# Changing a minibinder against a MORN repeat protein

The target was a MORN repeat protein from Halteria grandinella.

Target sequence: MLDGKRDGYGIVYCTSTNNDAWLYECEWKQGSPINNGRFIWIYGVKKWNQWEGPLMSDYLLTGTGSWQDEDRYSYQGQFKQGRFHGQGKYIYPNGDFYQGEWMNNNRTGQGRFTNPNVTSYDGQQKEEKQVGVHKYYEKQGVLTKKQDHK

Starting minibinder: MKIKVEAEVDDDGRIMIYIFFDDDEDLDDDDDEVMYYLFELLKKFKGVDKENLRRLLRRFFPRRRR

A model of the two together, with the target as the first chain:
Amino acid sequence: MLDGKRDGYGIVYCTSTNNDAWLYECEWKQGSPINNGRFIWIYGVKKWNQWEGPLMSDYLLTGTGSWQDEDRYSYQGQFKQGRFHGQGKYIYPNGDFYQGEWMNNNRTGQGRFTNPNVTSYDGQQKEEKQVGVHKYYEKQGVLTKKQDHK
Amino acid sequence: MKIKVEAEVDDDGRIMIYIFFDDDEDLDDDDDEVMYYLFELLKKFKGVDKENLRRLLRRFFPRRRR
Repeated sequence: MLDGKRDGYGIVYCTSTNNDAWLYECEWKQGSPINNGRFIWIYGVKKWNQWEGPLMSDYLLTGTGSWQDEDRYSYQGQFKQGRFHGQGKYIYPNGDFYQGEWMNNNRTGQGRFTNPNVTSYDGQQKEEKQVGVHKYYEKQGVLTKKQDHK
Repeated sequence: MKIKVEAEVDDDGRIMIYIFFDDDEDLDDDDDEVMYYLFELLKKFKGVDKENLRRLLRRFFPRRRR
């Protein structure tokens, strides 16, 4: 049974009783998003957030995509059910960035944190904390320090 | 401009407004007209914050470049 609705390009505006608002733009099949899309979220007095990438039937990104917000934070990499997952690069407003492994929006496993004008360091993360031996490098790549975190 | 609009309220009380465009698509020719039309349409729904709606649409439909 078809309800007379086309599969195709569409936009959904969604709002809730707590002043949240979303806008989805993507290809649709029987009311479910498919393929790559874009959505923006505004929560209360907070700034906007935007995602782009493969939207699944749960209206969440799974696969390679991006996120950014009005405060100039951004992420480029893999997502699972709308969360940073797998390999990805997270950029802070001041230009610092972390590139490495992610799980459930948290830095995990191996990665490198870089201040592009000063230094960088490599090492393991667990729930966004440094663990184990970290190597610190000067801007020209010369190893200058090793430090064991816990 | 030909569009199909459907609205529903889900079990959590969220208002969802679906807007589907005809393949003939005048959309690609003038984002400002589409944005204005959608703003005038969507602002009439209860619970819609006009400032948030305007910011969302501006983000989605940037001015076409020459």

All structures and binding outcomes here were computed, and none rests on a laboratory measurement.

## The second strand and its neighboring helices

The first mutant had alanine in place of Ile19 and isoleucine in place of Phe20, both in the binder's second strand. Ile19 had formed a backbone hydrogen bond with target Ile11, while Phe20 lay against target Gly10 and Trp28. Predicted binding was reduced, so the starting design remained the reference, the best design so far. No reliable pose emerged, perhaps because the smaller side chains supported the strand less well.

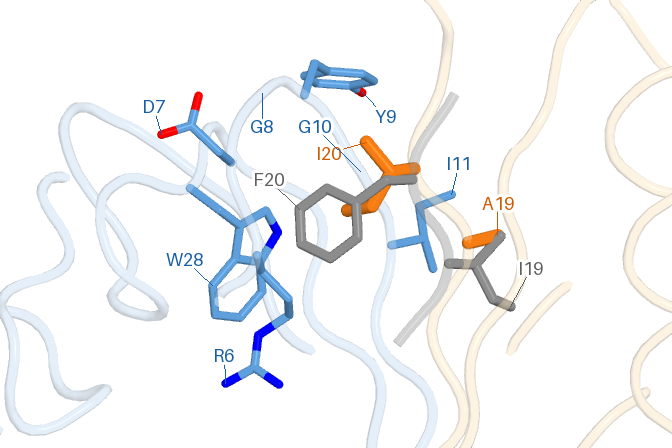
Isoleucine in place of Phe20 and alanine in place of Ile19 near target Gly10, Ile11 and Trp28, with old side chains gray, new ones orange and target residues blue. Dashes in these pictures mark polar contacts in a single prediction; the text follows the consensus of the predictions, so the two can differ.

Next came tyrosine in place of Phe20 and methionine in place of Leu56. In the binder's third helix, Leu56 had nestled among target Tyr13, Ala21, Leu23, Ile40 and Ile42. This pair came out behind in the prediction, with no dependable placement. Flexible methionine may have fitted that hydrophobic patch poorly, or the tyrosine hydroxyl may have been hard to accommodate.

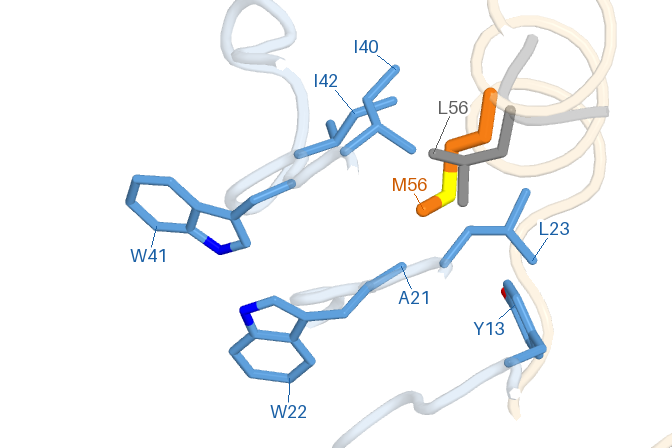
Methionine in place of Leu56, with target Tyr13, Leu23, Ile40 and Ile42.

Another mutant combined glutamate in place of Arg14 with glutamine in place of Arg59. Arg14, on the second strand, had touched target Cys14 and Ser16. Arg59, on the third helix, had lain across target Ile40 and Trp48 and hydrogen-bonded to target Gln50. Predicted binding fell, and the pose was uncertain. Glutamine may have offered too little nonpolar surface, though the two changes could not be separated.

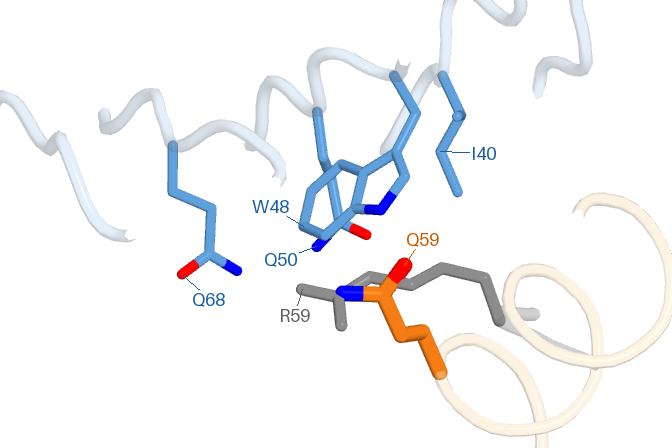
Glutamine in place of Arg59, with target Ile40, Trp48 and Gln50.

## Around the target's N-terminal end

Arginine in place of Lys4 altered a first-strand position that had no lasting target contact. Predicted binding was essentially unchanged, and the reference stayed. The arginine hydrogen-bonded to the backbone of target Asp7, but an exposed bond competes with water and probably added little.

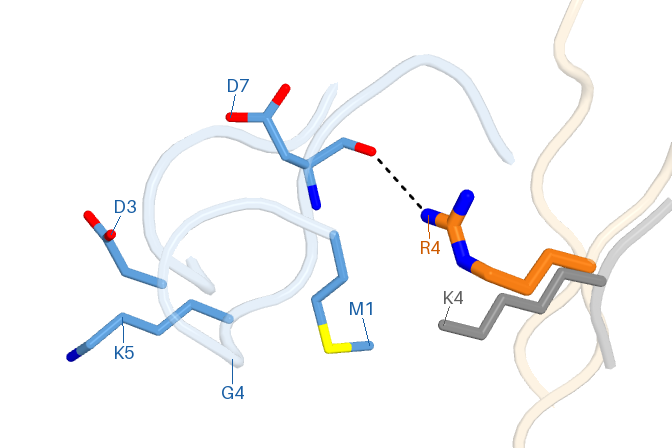
Arginine in place of Lys4, near target Met1 and Asp7.

Phenylalanine in place of Asp23 was paired with histidine in place of Leu27. Asp23, in a loop, had made no consistent contact, whereas Leu27, in the first helix, had rested on target Tyr9. The prediction came out about level, and neither change was kept. Phe23 reached that tyrosine while His27 let go, suggesting an even trade.

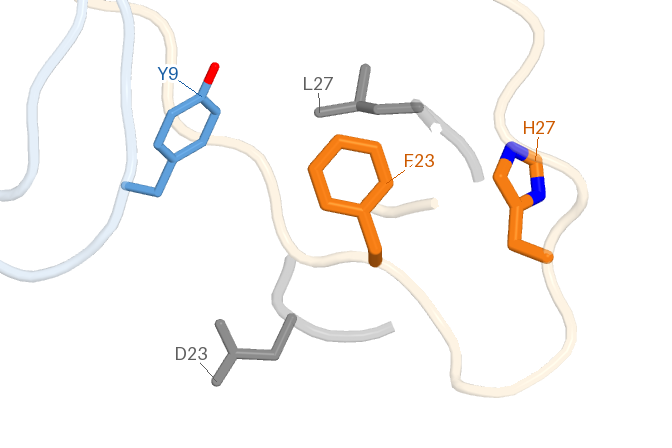
Phenylalanine in place of Asp23 and histidine in place of Leu27 by target Tyr9, with the old binder laid onto the new pose.

Tryptophan in place of Phe20, the residue beside target Gly10 and Trp28, came with threonine in place of Val48, a loop residue touching target Tyr13. Predicted binding was reduced, and no trustworthy pose was found. Every replacement of Phe20 had now accompanied a decline, hinting at a close fit, although each had come with another change.

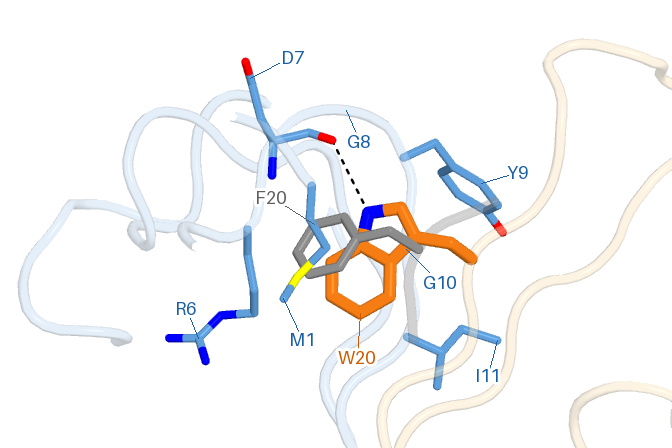
Tryptophan in place of Phe20, near target Arg6, Asp7 and Gly10.

## The ends of the second strand and the helices beyond

The next mutant carried proline in place of Arg14, which had contacted target Cys14 and Ser16, and isoleucine in place of Leu38, a second-helix residue that only grazed target Ile11. It fell behind in the prediction and lacked a convincing pose. Proline has no backbone amide hydrogen and may have distorted the strand.

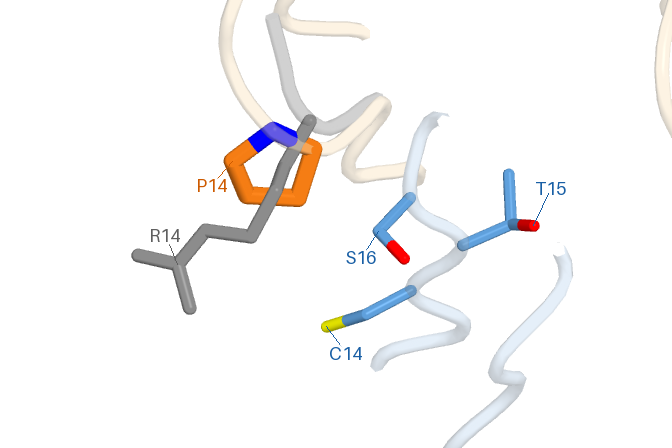
Proline in place of Arg14, with target Cys14, Thr15 and Ser16.

Proline in place of Asp23, the loop residue without a regular partner, was tried with methionine in place of Arg59, the neighbor of target Ile40, Trp48 and Gln50. Predicted binding held steady, leaving the reference as it was. Pro23 touched target Tyr9. Met59 lost the hydrogen bond to target Gln50 but packed against all three neighbors, and its backbone bonded to target Arg38. A long nonpolar side chain could apparently do much of arginine's job.

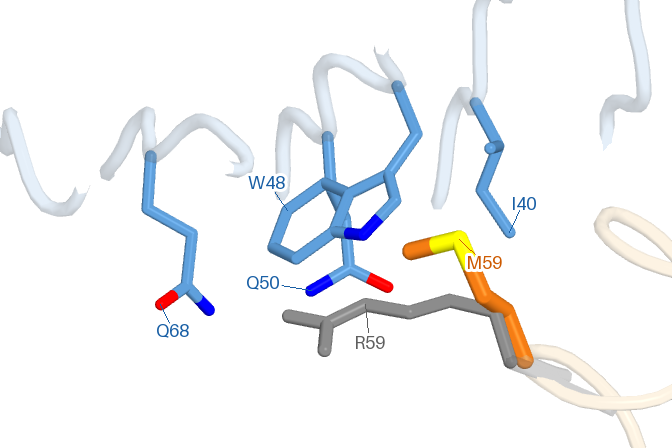
Methionine in place of Arg59, with target Ile40, Trp48 and Gln50.

A single change put proline in place of Asp24, at the start of the first helix, where aspartate had held no stable target contact. Predicted binding was greatly improved, and this mutant became the reference. Pro24 packed on target Tyr9. Along the strand, binder Met16, Ile19 and Phe21 gained contacts with target Val12, Ile11 and Gly10, respectively, while binder Phe20 left Gly10.

Similar contacts had appeared with Pro23 without any net benefit, so they were probably not the whole explanation. Proline suits the first turn of a helix and may have steadied this part of the binder.

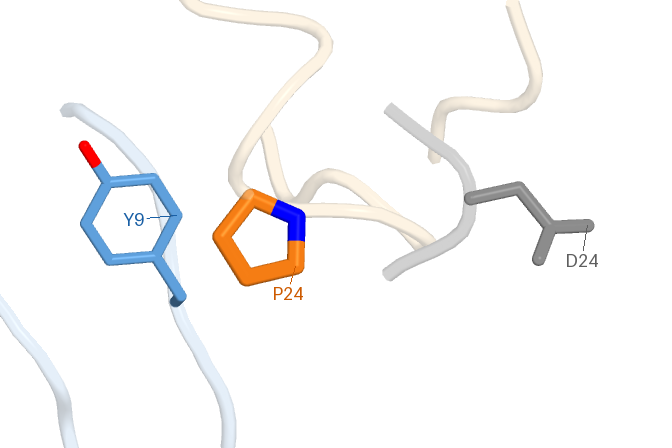
Proline in place of Asp24 by target Tyr9, with the old binder laid onto the new pose.

On that background came glutamate in place of Arg14 and glutamine in place of Ile15. In this reference, Arg14 had touched target Cys14, Thr15, Ser16 and Trp22, and Ile15 had paired its backbone with target Thr15. The mutant came out ahead in the prediction, and both changes were carried forward. Glu14 kept those neighbors except Cys14, and Gln15 preserved the backbone bond. Binder Asn52 gained contacts with target Asn19 and Ile42, while binder Arg55 lost its salt bridge to target Glu70.

The helix may have settled more favorably, but neither change could take the credit alone. The result also suggested that Gln59 had been the likelier liability in the earlier Glu14 mutant.

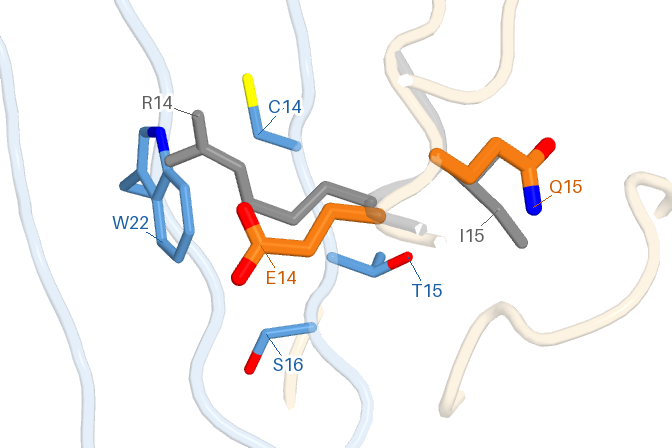
Glutamate in place of Arg14 and glutamine in place of Ile15, with target Cys14, Thr15, Ser16 and Trp22.

## The binder's termini

Arginine in place of Lys4 returned, now with phenylalanine in place of Arg64 in the binder's tail. Neither original residue had engaged the target consistently. Predicted binding was about the same, so both changes were dropped. Arg4 again bonded to the backbone of target Asp7 and Phe64 found no partner, consistent with both positions being peripheral.

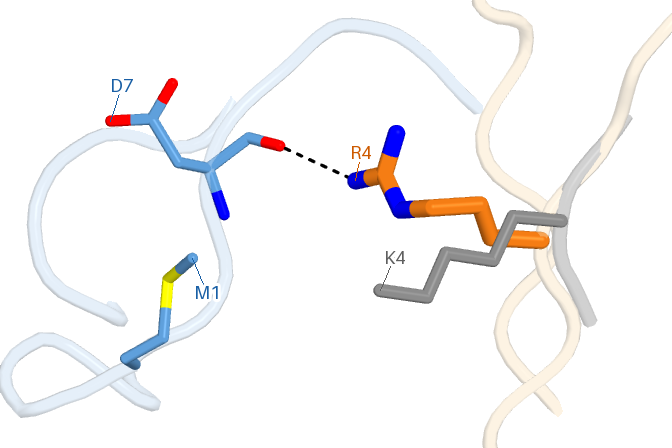
Arginine in place of Lys4, beside target Met1 and Asp7.

## The paired strand and the helices alongside it

Arginine in place of Gln15, whose backbone had bonded to target Thr15, was combined with lysine in place of Arg59, which had met target Ile40, Trp48 and Gln50. Predicted binding was sharply reduced. Arg15 kept the backbone bond, and Lys59 kept its packing on Ile40 and Trp48 but lost the bond to Gln50. Methionine had lost that bond with no net cost, so the contacts did not readily explain so large a drop.

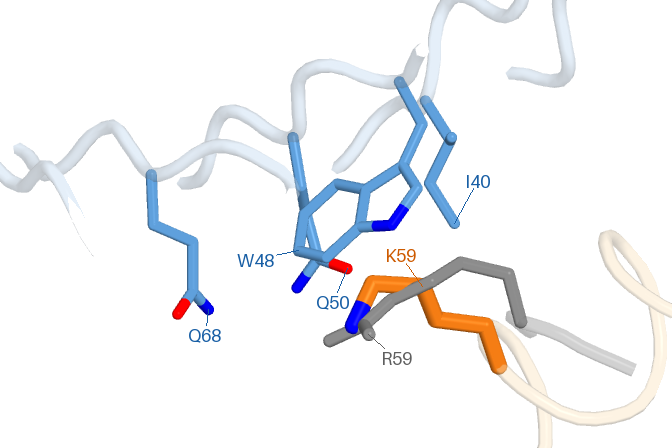
Lysine in place of Arg59, with target Ile40, Trp48 and Gln50.

In the middle of the strand came lysine in place of Ile17 and histidine in place of Tyr18. Ile17 had paired its backbone with target Tyr13, and Tyr18 had packed against target Arg6, Val12 and Trp28. The mutant finished far behind in the prediction and could not be placed reliably. Lysine favors strands less than isoleucine does, and histidine offers a smaller, more polar ring, so either could have undermined the pairing.

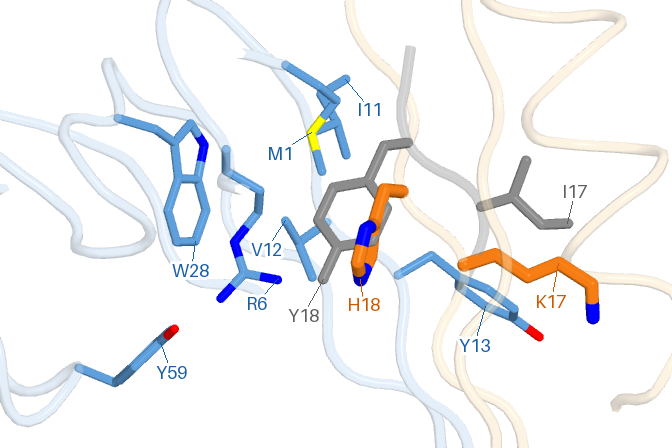
Histidine in place of Tyr18 and lysine in place of Ile17, near target Arg6, Val12, Tyr13 and Trp28.

The second helix then received phenylalanine in place of Met35 and isoleucine in place of Leu41, neither of which had been in steady touch with the target. Predicted binding was improved, making this the new reference. The new side chains also stayed off the target. However, binder Arg55 regained its salt bridge with target Glu70, and binder Phe60 added a contact with target Phe39. Altered packing within the binder may have repositioned the third helix.

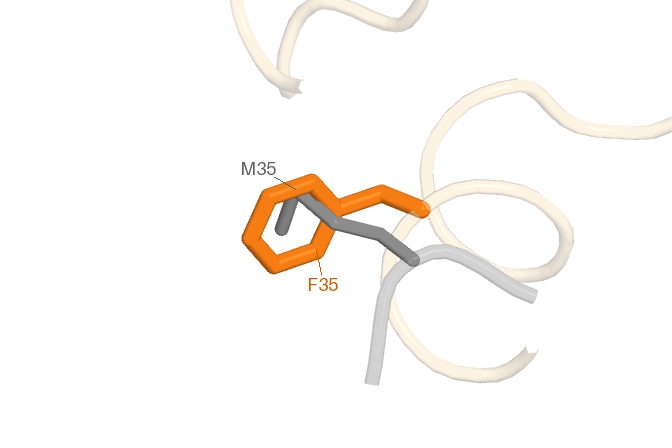
Phenylalanine in place of Met35, with no target residue close enough to be drawn.

Phenylalanine in place of Leu42, a second-helix residue resting on target Tyr13, was joined by phenylalanine in place of Arg64 in the free tail. In the prediction, this mutant trailed the reference. Phe42 reached target Ile11 as well as Tyr13, but binder Ile19 and Leu38 lost their packing on Ile11. Since Phe64 again touched nothing and had earlier appeared harmless, crowding by the larger ring at position 42 was the likelier cause.

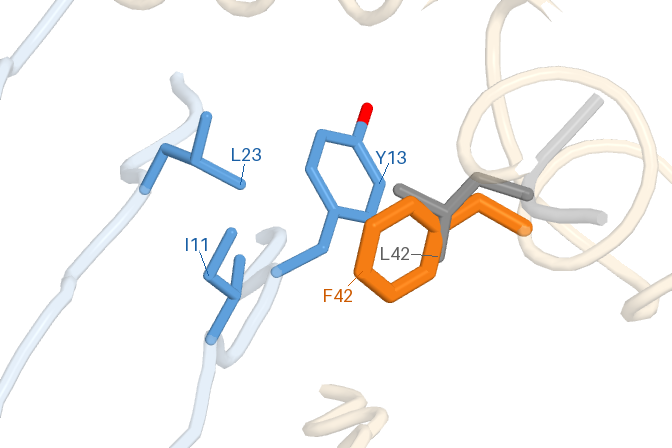
Phenylalanine in place of Leu42, with target Ile11, Tyr13 and Leu23.

Next were arginine in place of Met16 and glutamate in place of Leu57. Met16 had lain against target Cys14 and Lys146, and Leu57, in the third helix, against target Leu23. Predicted binding was reduced. Arg16 retained only the cysteine contact, and Glu57 came away from the target. Repulsion from target Lys146 and lost hydrophobic cover for target Leu23 were both plausible causes.

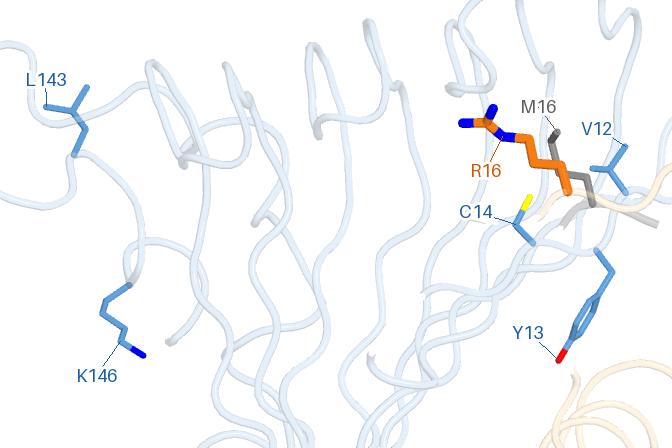
Arginine in place of Met16, near target Cys14, Leu143 and Lys146.

## The surface around target Arg6 and the strand pairing

Arginine in place of Glu8, a first-strand residue that had formed a salt bridge with target Arg6, accompanied glutamine in place of Leu57, the partner of target Leu23. Predicted binding dropped steeply. Arg8 merely brushed target Gly4, Gln57 made no lasting contact, and binder Tyr18 slipped off target Trp28. The charge reversal probably turned attraction into repulsion, while a polar residue at position 57 again failed to cover Leu23.

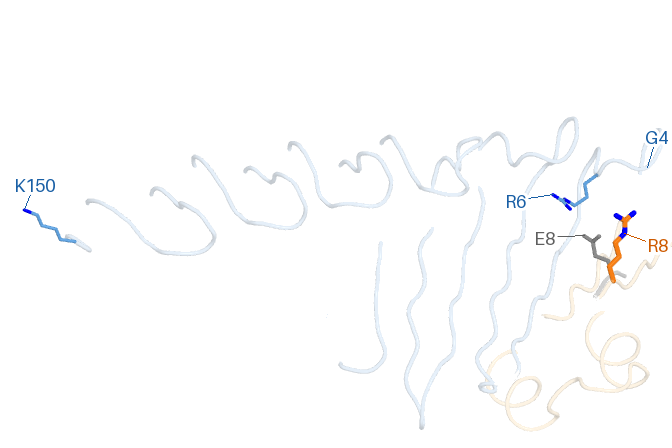
Arginine in place of Glu8, near target Gly4, Arg6 and Lys150.

Another mutant had histidine in place of both Gln15 and Tyr18. The glutamine had paired with target Thr15, and the tyrosine had spanned target Arg6, Val12 and Trp28. It came out far behind in the prediction, with no credible pose. Both His18 mutants had fared badly, pointing to a need for tyrosine's larger ring, although His15 could also have contributed.

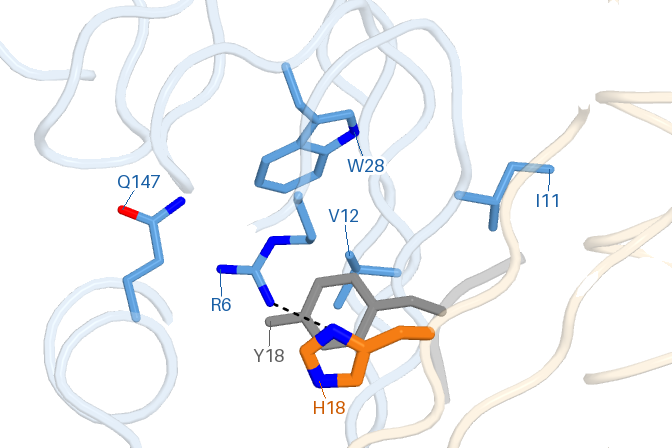
Histidine in place of Tyr18, with target Arg6, Val12 and Trp28.

Tyrosine in place of Ile17 was tested with asparagine in place of Ile19. These isoleucines had paired their backbones with target Tyr13 and Ile11, respectively, and Ile19 had also packed on Ile11. Predicted binding was greatly reduced, and the pose was unresolved. Backbone bonds depend on a well-held strand, and branched hydrophobic side chains probably supported it better than any replacement tried.

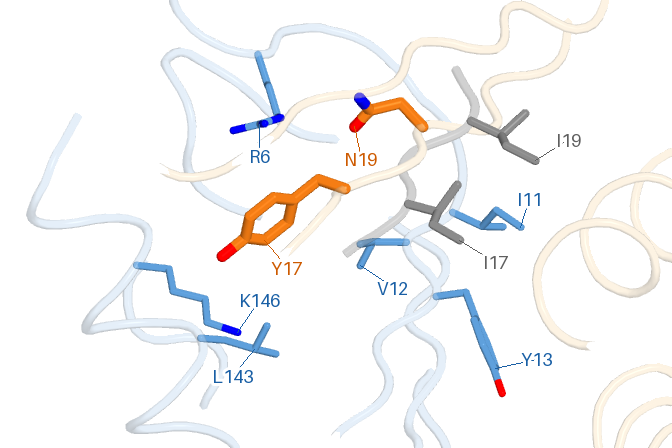
Tyrosine in place of Ile17 and asparagine in place of Ile19 near target Ile11 and Tyr13, with the mutant laid onto the earlier design's pose.

## The whole interface

The best design overall carried Glu14, Gln15, Pro24, Phe35 and Ile41. It had a confidently modelled interface and came out far ahead of the start in predicted binding.

Final minibinder: MKIKVEAEVDDDGEQMIYIFFDDPEDLDDDDDEVFYYLFEILKKFKGVDKENLRRLLRRFFPRRRR

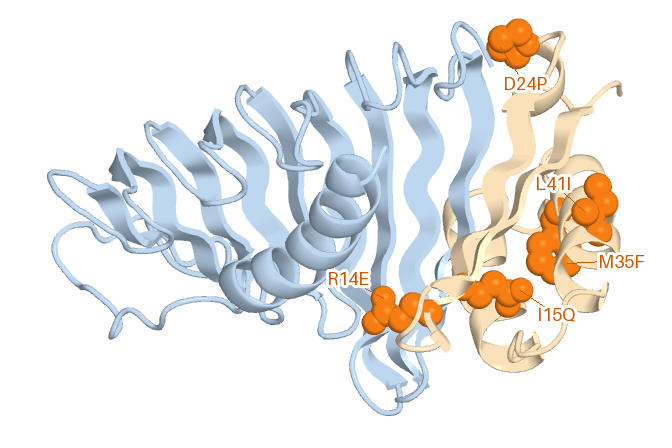
The final complex, with the target pale blue, the binder pale orange and side chains that differ from the start as orange spheres.

The predictions favored a binder strand that paired, through positions 15, 17, 19 and 21, with target Thr15, Tyr13, Ile11 and Tyr9. Within it they favored branched hydrophobic Ile17 and Ile19, aromatic Tyr18 and Phe20 by target Trp28, and uncharged Met16 by target Lys146. Nearby, an acidic binder residue 8 suited target Arg6, and binder Pro24, against target Tyr9, was the one change shown to bring a large predicted gain by itself.

On the helical side, the predictions favored binder leucines at 42, 56 and 57 over the patch around target Tyr13 and Leu23, and a long side chain such as arginine or methionine at 59 across target Ile40 and Trp48. Binder Arg55 and Phe60 also contributed contacts but were never varied.

Although the evidence came mostly from paired changes, the predictions argued against proline within the binding strand, polar replacements for its hydrophobic residues, positive charge facing target Arg6 or Lys146, extra bulk at binder position 42 and polar residues at 57.